# Mutating a nanobody against an archaeal toxin-antitoxin repressor

The starting design is a nanobody that lies across strands and neighbouring helices of its target, the cytotoxic translational repressor of an archaeal toxin-antitoxin stability system.

Target sequence: MSYNVLIAADAREYVSVLDEKSTRIVKENLRKLADDPYPRPKSGSGDQEKVVVDGEEIYRLHIGRTHTAFYDVLEGENEVRVVEIMDIDEAHRRYD

Starting nanobody: EVQLVESGGGLVQAGGSLRLSCVASGIIDKGSLLAWYRQPPGNERDWVATILLDLPIYADSVKGRFTVSRDNAKNTLYLQMNSLEPEDTATYYCWDYDHKIWGQGTLVTVSS

The predicted pose of the binder on its target:
């Protein structure tokens, strides 16, 4: 099943200032969400997880060893909405 | 202010091809998220294709038959539709996620 992947303006801004190599890596990882946005503990790569932030469930995608994307899945709409992307150190400071 | 105008729809035989255009009168930059949707007669609007940061992604029903692209210099989004089937009959809409703007739509009718 394919999902439409929507990226919030702040997340697109994050990508816009990356170098060309990092941009490609982020793009390729976000494209994977179109195919399967859910964590798969047994068959997955372990880079996706459901987490709780401020009492709300959200999904997190680790991209390489440097970027983290936070996203929602709207199943009724076949949509993935990427709400934030940040470097892994910032993600740890804010959410872990 | 941004307006989207679709064109290129029409009547075509099954197996045929059409190319749709969506011209924007405002901001379509490389980072804008633009998409095609379609509304079959009497049905809900369905997602067709999106350009995600220059990467095309497609609904399963159109993969391999449709190609989305854009020309930033002309502020135009394209949808090349090949191997058309009667089930592709719909009004096709261009959509800008950032501005939450729909175009007026262009009708595609595929006859058997």
């Amino acid at each position: 099943m394919s999902y439409n992947v929507l990226i919030a303006a702040d997340a697109r801004e994050y990508v816009s200032v990356l170098d060309e190599k990092s941009t490609r890596i982020v793009k390729e990882n976000l494209r994977k969400l179109a195919d399967d946005p859910y964590p798969r503990p047994k068959s997955g790569s372990g880079d996706q997880e459901k987490v709780v932030v401020d009492g709300e469930e959200i999904y997190r995608l680790h991209i390489g060893r440097t970027h983290t994307a936070f996203y929602d899945v709207l199943e009724g709409e076949n949509e993935v909405r990427v709400v934030e992307i940040m470097d892994i150190d910032e993600a740890h400071r804010r959410y872990d | 202010e941004v307006q989207l105008v679709e064109s290129g729809g029409g009547l075509v035989q099954a197996g045929g091809s059409l190319r749709l255009s969506c011209v924007a009168s405002g901001i379509i930059d490389k980072g804008s998220l633009l998409a095609w949707y379609r509304q079959p007669p009497g049905n809900e609007r369905d997602w067709v294709a999106t350009i995600l940061l220059d990467l095309p992604i497609y609904a399963d029903s159109v993969k391999g038959r449709f190609t989305v692209s854009r020309d930033n210099a002309k502020n135009t989004l394209y949808l090349q539709m090949n191997s058309l089937e009667p089930e592709d009959t719909a009004t096709y809409y261009c959509w800008d996620y950032d501005h939450k703007i729909w175009g007026q739509g262009t009708l595609v009718t595929v006859s058997s």

The binder's CDR2 loop meets target Val5, Ile7, Lys27 and Arg31, CDR1 and CDR3 reach target Leu6 and Arg12, and the framework covers target Ser2 to Asn4. Numbering is sequential along each chain, without an antibody scheme. All structures and effects are computed, and none is confirmed by experiment. Each design is compared with the template, the best design so far.

## Leucine 52 to phenylalanine

Mutating leucine 52 to phenylalanine leaves predicted affinity about the same. Although the pose changes, the ring touches target Val5 and Ile7 as leucine does. The template keeps leucine.

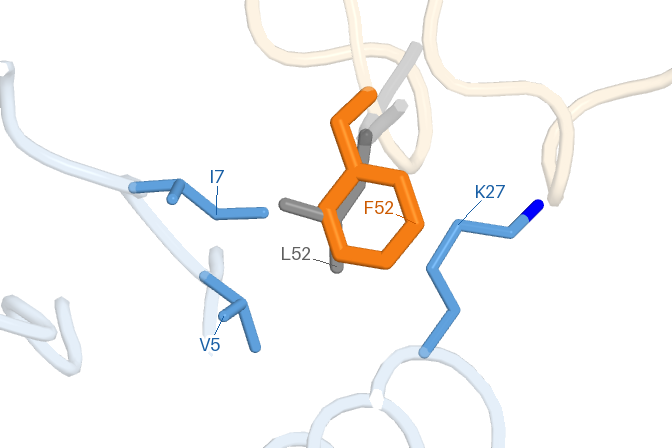
Leucine 52 (gray) to phenylalanine (orange), with target Val5, Ile7 and Lys27 in blue. In every panel, a dashed line is a polar contact in that particular model; the text follows the consensus of the predictions, so the two can differ.

## Leucine 53 to valine

Leucine 53 to valine is predicted to weaken binding greatly. Leucine rests against target Ile7, Arg12, Val15 and Lys27, with a backbone hydrogen bond to the lysine. The mutant has no reliable pose, perhaps because valine is too short to span this patch.

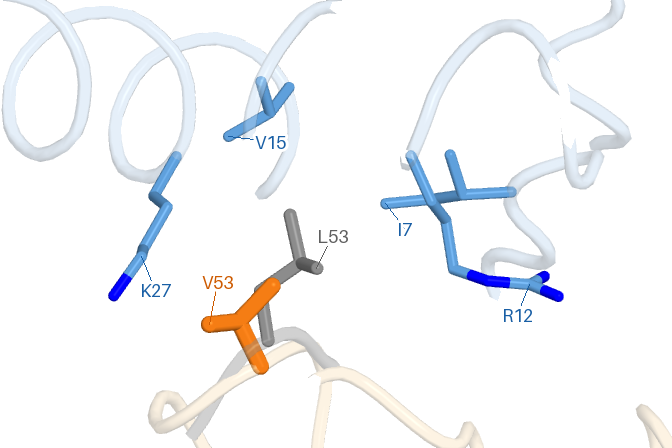
Leucine 53 to valine, with target Ile7, Arg12, Val15 and Lys27.

## Leucine 53 to aspartate

With leucine 53 to aspartate, predicted affinity falls sharply. The binder cannot be placed with confidence; a short, charged side chain probably suits leucine's largely nonpolar site poorly.

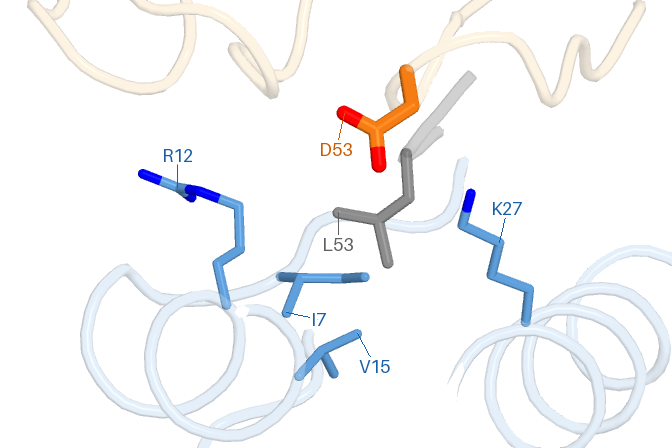
Leucine 53 to aspartate on the template's pose, with target Ile7, Arg12, Val15 and Lys27.

## Leucine 53 to proline and leucine 55 to tyrosine

Combining leucine 53 to proline with leucine 55 to tyrosine makes the modelled interface deteriorate severely. Both leucines touch target Lys27, and Leu55 also meets target Arg31. No dependable pose remains. Proline may distort the loop, but the mutations' effects cannot be separated.

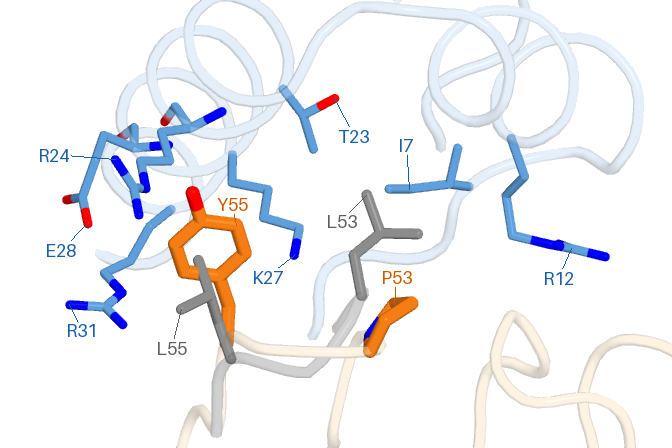
Leucine 53 to proline and leucine 55 to tyrosine on the template's pose, with target Ile7, Lys27 and Arg31.

## Leucine 53 to glutamate

The design carrying leucine 53 to glutamate is predicted to bind more weakly. Glutamate forms a salt bridge with target Lys27 but gives up target Ile7, Arg12 and Val15, and contacts elsewhere with target Ser2, Val5 and Leu6 are lost. The charge pair apparently cannot replace leucine's packing.

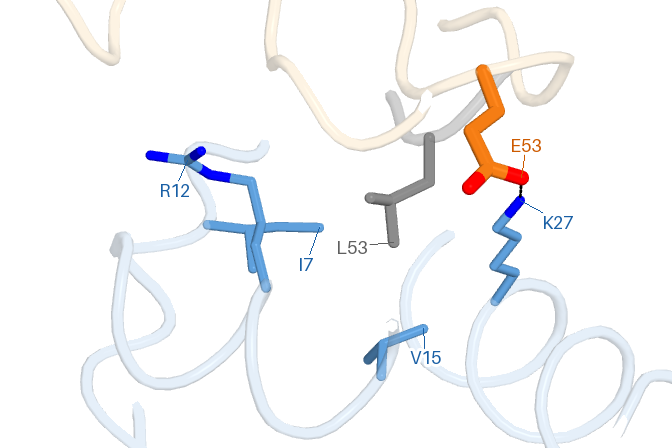
Leucine 53 to glutamate, with target Ile7, Arg12, Val15 and Lys27.

## Tryptophan 95 to methionine

Tryptophan 95 to methionine makes little difference to predicted binding, and the template stands. This CDR3 position loses its contact with target Leu6, while binder Ile57 gains one with target Ala34. The tryptophan ring seems dispensable.

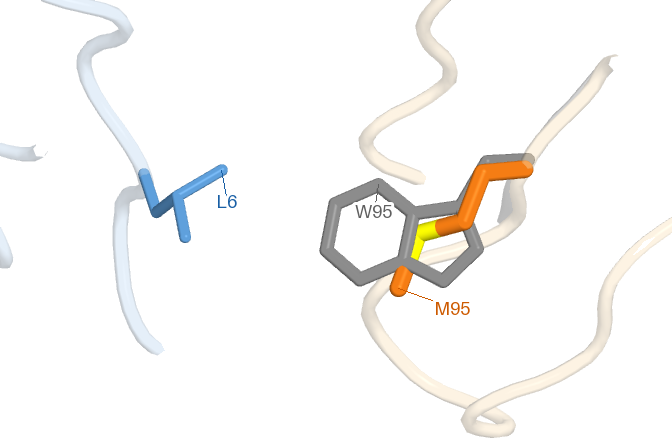
Tryptophan 95 to methionine, with target Leu6.

## Tryptophan 95 to tyrosine

Predicted affinity falls steeply with tryptophan 95 to tyrosine, and the pose becomes uncertain. Since methionine gives up target Leu6 without penalty, the contacts do not explain this result.

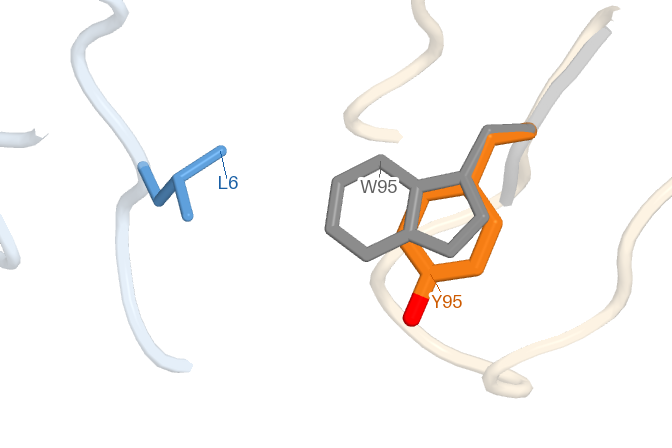
Tryptophan 95 to tyrosine on the template's pose, with target Leu6.

## Leucine 55 to phenylalanine and tyrosine 97 to arginine

Together, leucine 55 to phenylalanine and tyrosine 97 to arginine are predicted to weaken binding greatly. In the template, Leu55 lies against target Lys27 and Arg31, and Tyr97 covers target Leu6. The mutant lacks a trustworthy pose. Arginine may be unwelcome near target Arg12, although either mutation could be responsible.

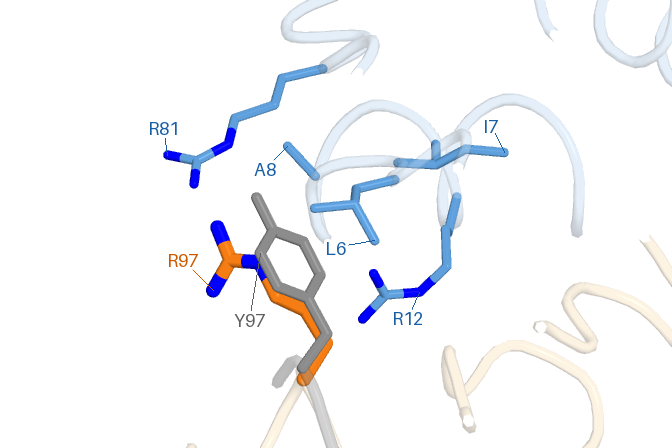
Tyrosine 97 to arginine on the template's pose, with target Leu6, Arg12 and Arg81.

## Glycine 31 to leucine

Glycine 31 to leucine is predicted to strengthen binding. This CDR1 position keeps its backbone hydrogen bond to target Arg12, and the new side chain reaches Glu13 and Ser16 on the same helix. Binder Asp60 also gains a hydrogen bond to the backbone of target Met1. Covering more of the helix plausibly helps, and this design becomes the template.

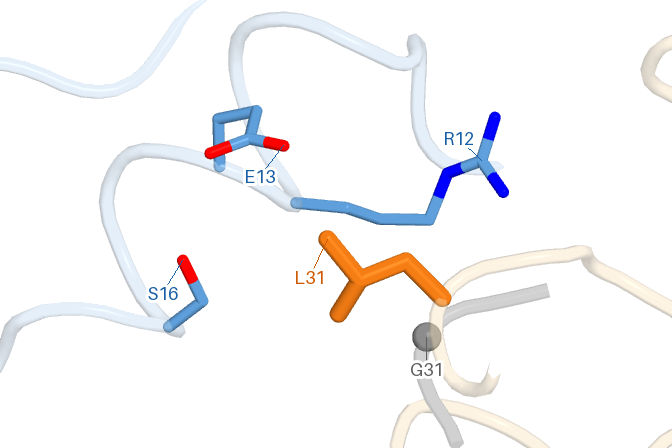
Glycine 31 to leucine, with target Arg12, Glu13 and Ser16.

## Isoleucine 57 to tyrosine

With isoleucine 57 to tyrosine, the modelled interface deteriorates badly. Isoleucine, in CDR2, sits against target Asn4, Val5 and Ala34, whereas the mutant has no convincing placement. This mostly nonpolar site may accommodate tyrosine poorly.

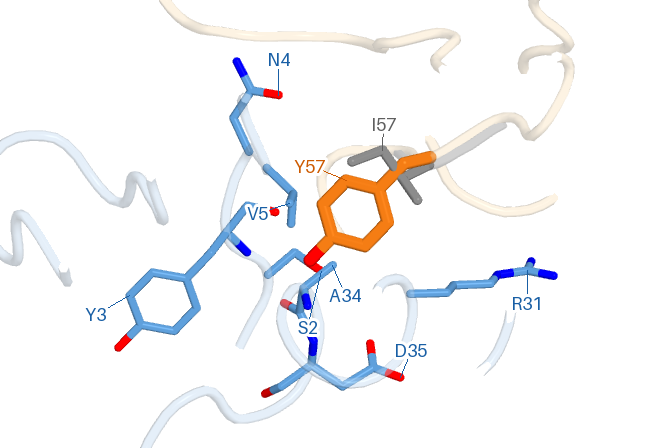
Isoleucine 57 to tyrosine on the template's pose, with target Asn4, Val5 and Ala34.

## Tyrosine 97 to isoleucine

Predicted affinity falls with tyrosine 97 to isoleucine. Both side chains touch target Leu6, but binder Trp95 loses that residue and binder Leu31 loses target Glu13. These losses appear to outweigh a contact gained between binder Leu55 and target Arg31.

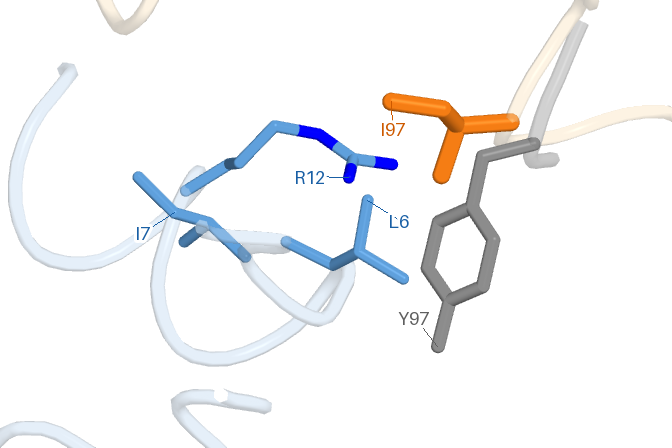
Tyrosine 97 to isoleucine, with target Leu6, Ile7 and Arg12.

## Leucine 52 to phenylalanine and proline 56 to threonine

The design pairing leucine 52 to phenylalanine with proline 56 to threonine is predicted to bind more tightly and becomes the template. Position 52 keeps target Ile7 but trades target Val5, Leu30 and Arg31 for Arg12 and Val15. Thr56 makes a backbone hydrogen bond to target Arg31, where proline has no lasting contact.

Elsewhere, binder Leu33 gains target Arg12 and binder Leu55 gains target Arg31, while binder Leu53 leaves target Ile7 and Arg12, and binder Tyr37 loses its hydrogen bond to target Asn4. Phenylalanine alone is neutral in the starting design, so removing proline may let the loop resettle around the ring, but the credit belongs to the pair.

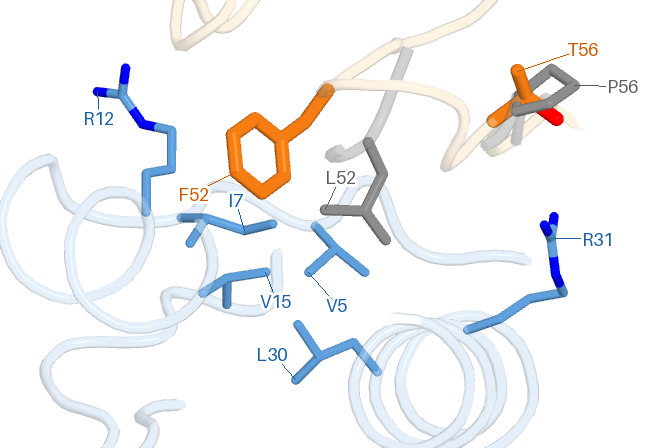
Leucine 52 to phenylalanine and proline 56 to threonine, with target Ile7, Arg12, Val15 and Arg31.

## Serine 32 to aspartate

Serine 32 to aspartate is predicted to weaken binding. Serine only grazes target Arg12, whereas aspartate lies against it in a salt bridge. However, binder Leu31 loses its backbone hydrogen bond to that arginine and its contact with target Ser16, suggesting that the new pairing displaces more useful ones.

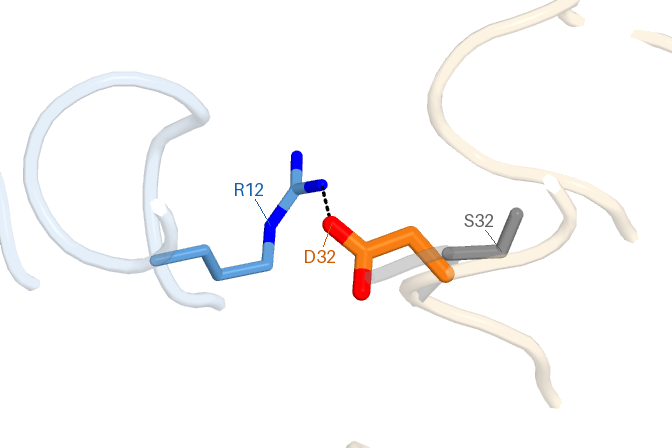
Serine 32 to aspartate, with target Arg12.

## Aspartate 54 to glutamate and tyrosine 97 to isoleucine

With aspartate 54 to glutamate and tyrosine 97 to isoleucine, predicted affinity falls sharply. Glu54 keeps the salt bridge to target Lys27 and adds packing there, and binder Tyr37 regains target Asn4. Ile97 still touches target Leu6 but lacks the hydrogen bond that Tyr97 now makes to target Asn4. Isoleucine alone is unfavorable on an earlier template and probably contributes, though the contacts do not explain so large a fall.

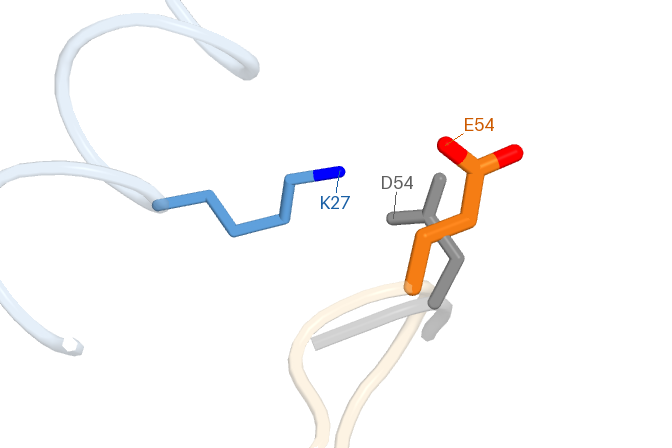
Aspartate 54 to glutamate, with target Lys27.

## Isoleucine 57 to phenylalanine

With isoleucine 57 to phenylalanine, the modelled interface improves, and the mutation joins the template. The partners remain target Val5 and Ala34, which the ring may cover more fully. The contrast with tyrosine, albeit on an earlier template, suggests that the site accepts a ring but rejects a hydroxyl.

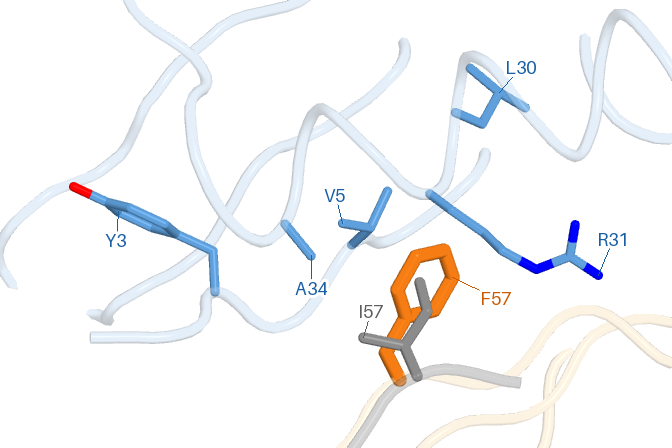
Isoleucine 57 to phenylalanine, with target Val5, Leu30 and Ala34.

## Serine 32 to valine

Serine 32 to valine leaves predicted binding essentially unchanged. Either side chain merely brushes target Arg12, and the template retains serine.

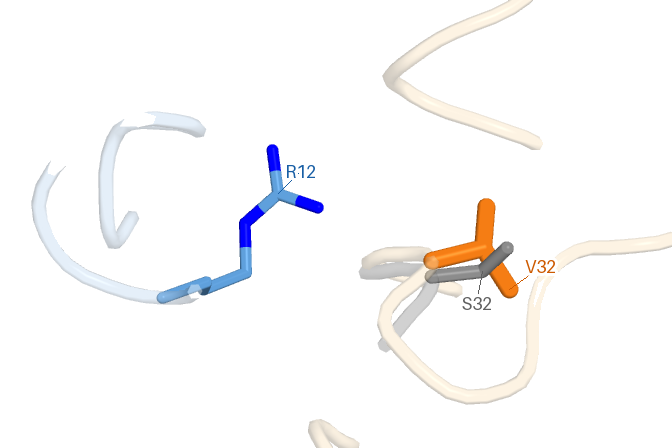
Serine 32 to valine, with target Arg12.

## The final design and what the target favors

The best design carries glycine 31 to leucine, leucine 52 to phenylalanine, proline 56 to threonine and isoleucine 57 to phenylalanine. It has a confidently modelled interface and is predicted to bind far more tightly than the starting design.

Final sequence: EVQLVESGGGLVQAGGSLRLSCVASGIIDKLSLLAWYRQPPGNERDWVATIFLDLTFYADSVKGRFTVSRDNAKNTLYLQMNSLEPEDTATYYCWDYDHKIWGQGTLVTVSS

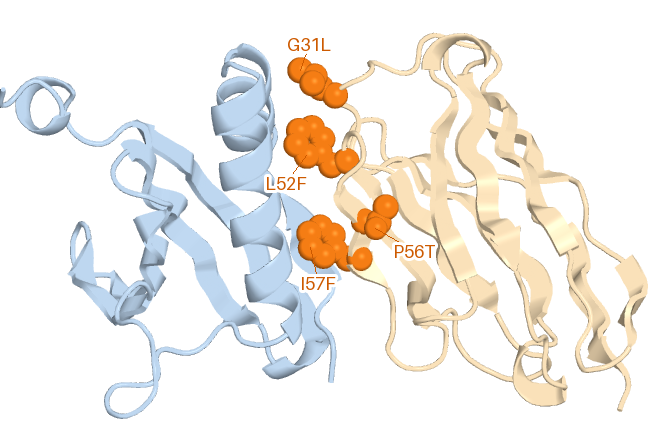
The final complex, with the target pale blue, the binder pale orange and the mutated side chains as orange spheres.

The predictions favor hydrophobic side chains over the target's strands and helices: Leu31 on target Ser16, Phe52 (introduced with Thr56) on target Ile7, Arg12 and Val15, Leu55 on target Lys27, Leu30 and Arg31, and Phe57 on target Val5 and Ala34. Binder Leu33 and Tyr97 cover target Leu6. Around this packing, acidic Asp54 and Asp98 pair with target Lys27 and Arg12, respectively. Binder Trp47, Thr50 and Tyr97 hydrogen-bond to target Asn4, and binder Asp60 and Lys63 to target Ser2.

The predictions also favor keeping leucine at binder position 53, although it is not among the final contacts and its replacements are tested only in the starting design. They disfavor tyrosine at 57 or 95, isoleucine at 97, and new salt bridges from 32 or 53 that come at the cost of existing packing.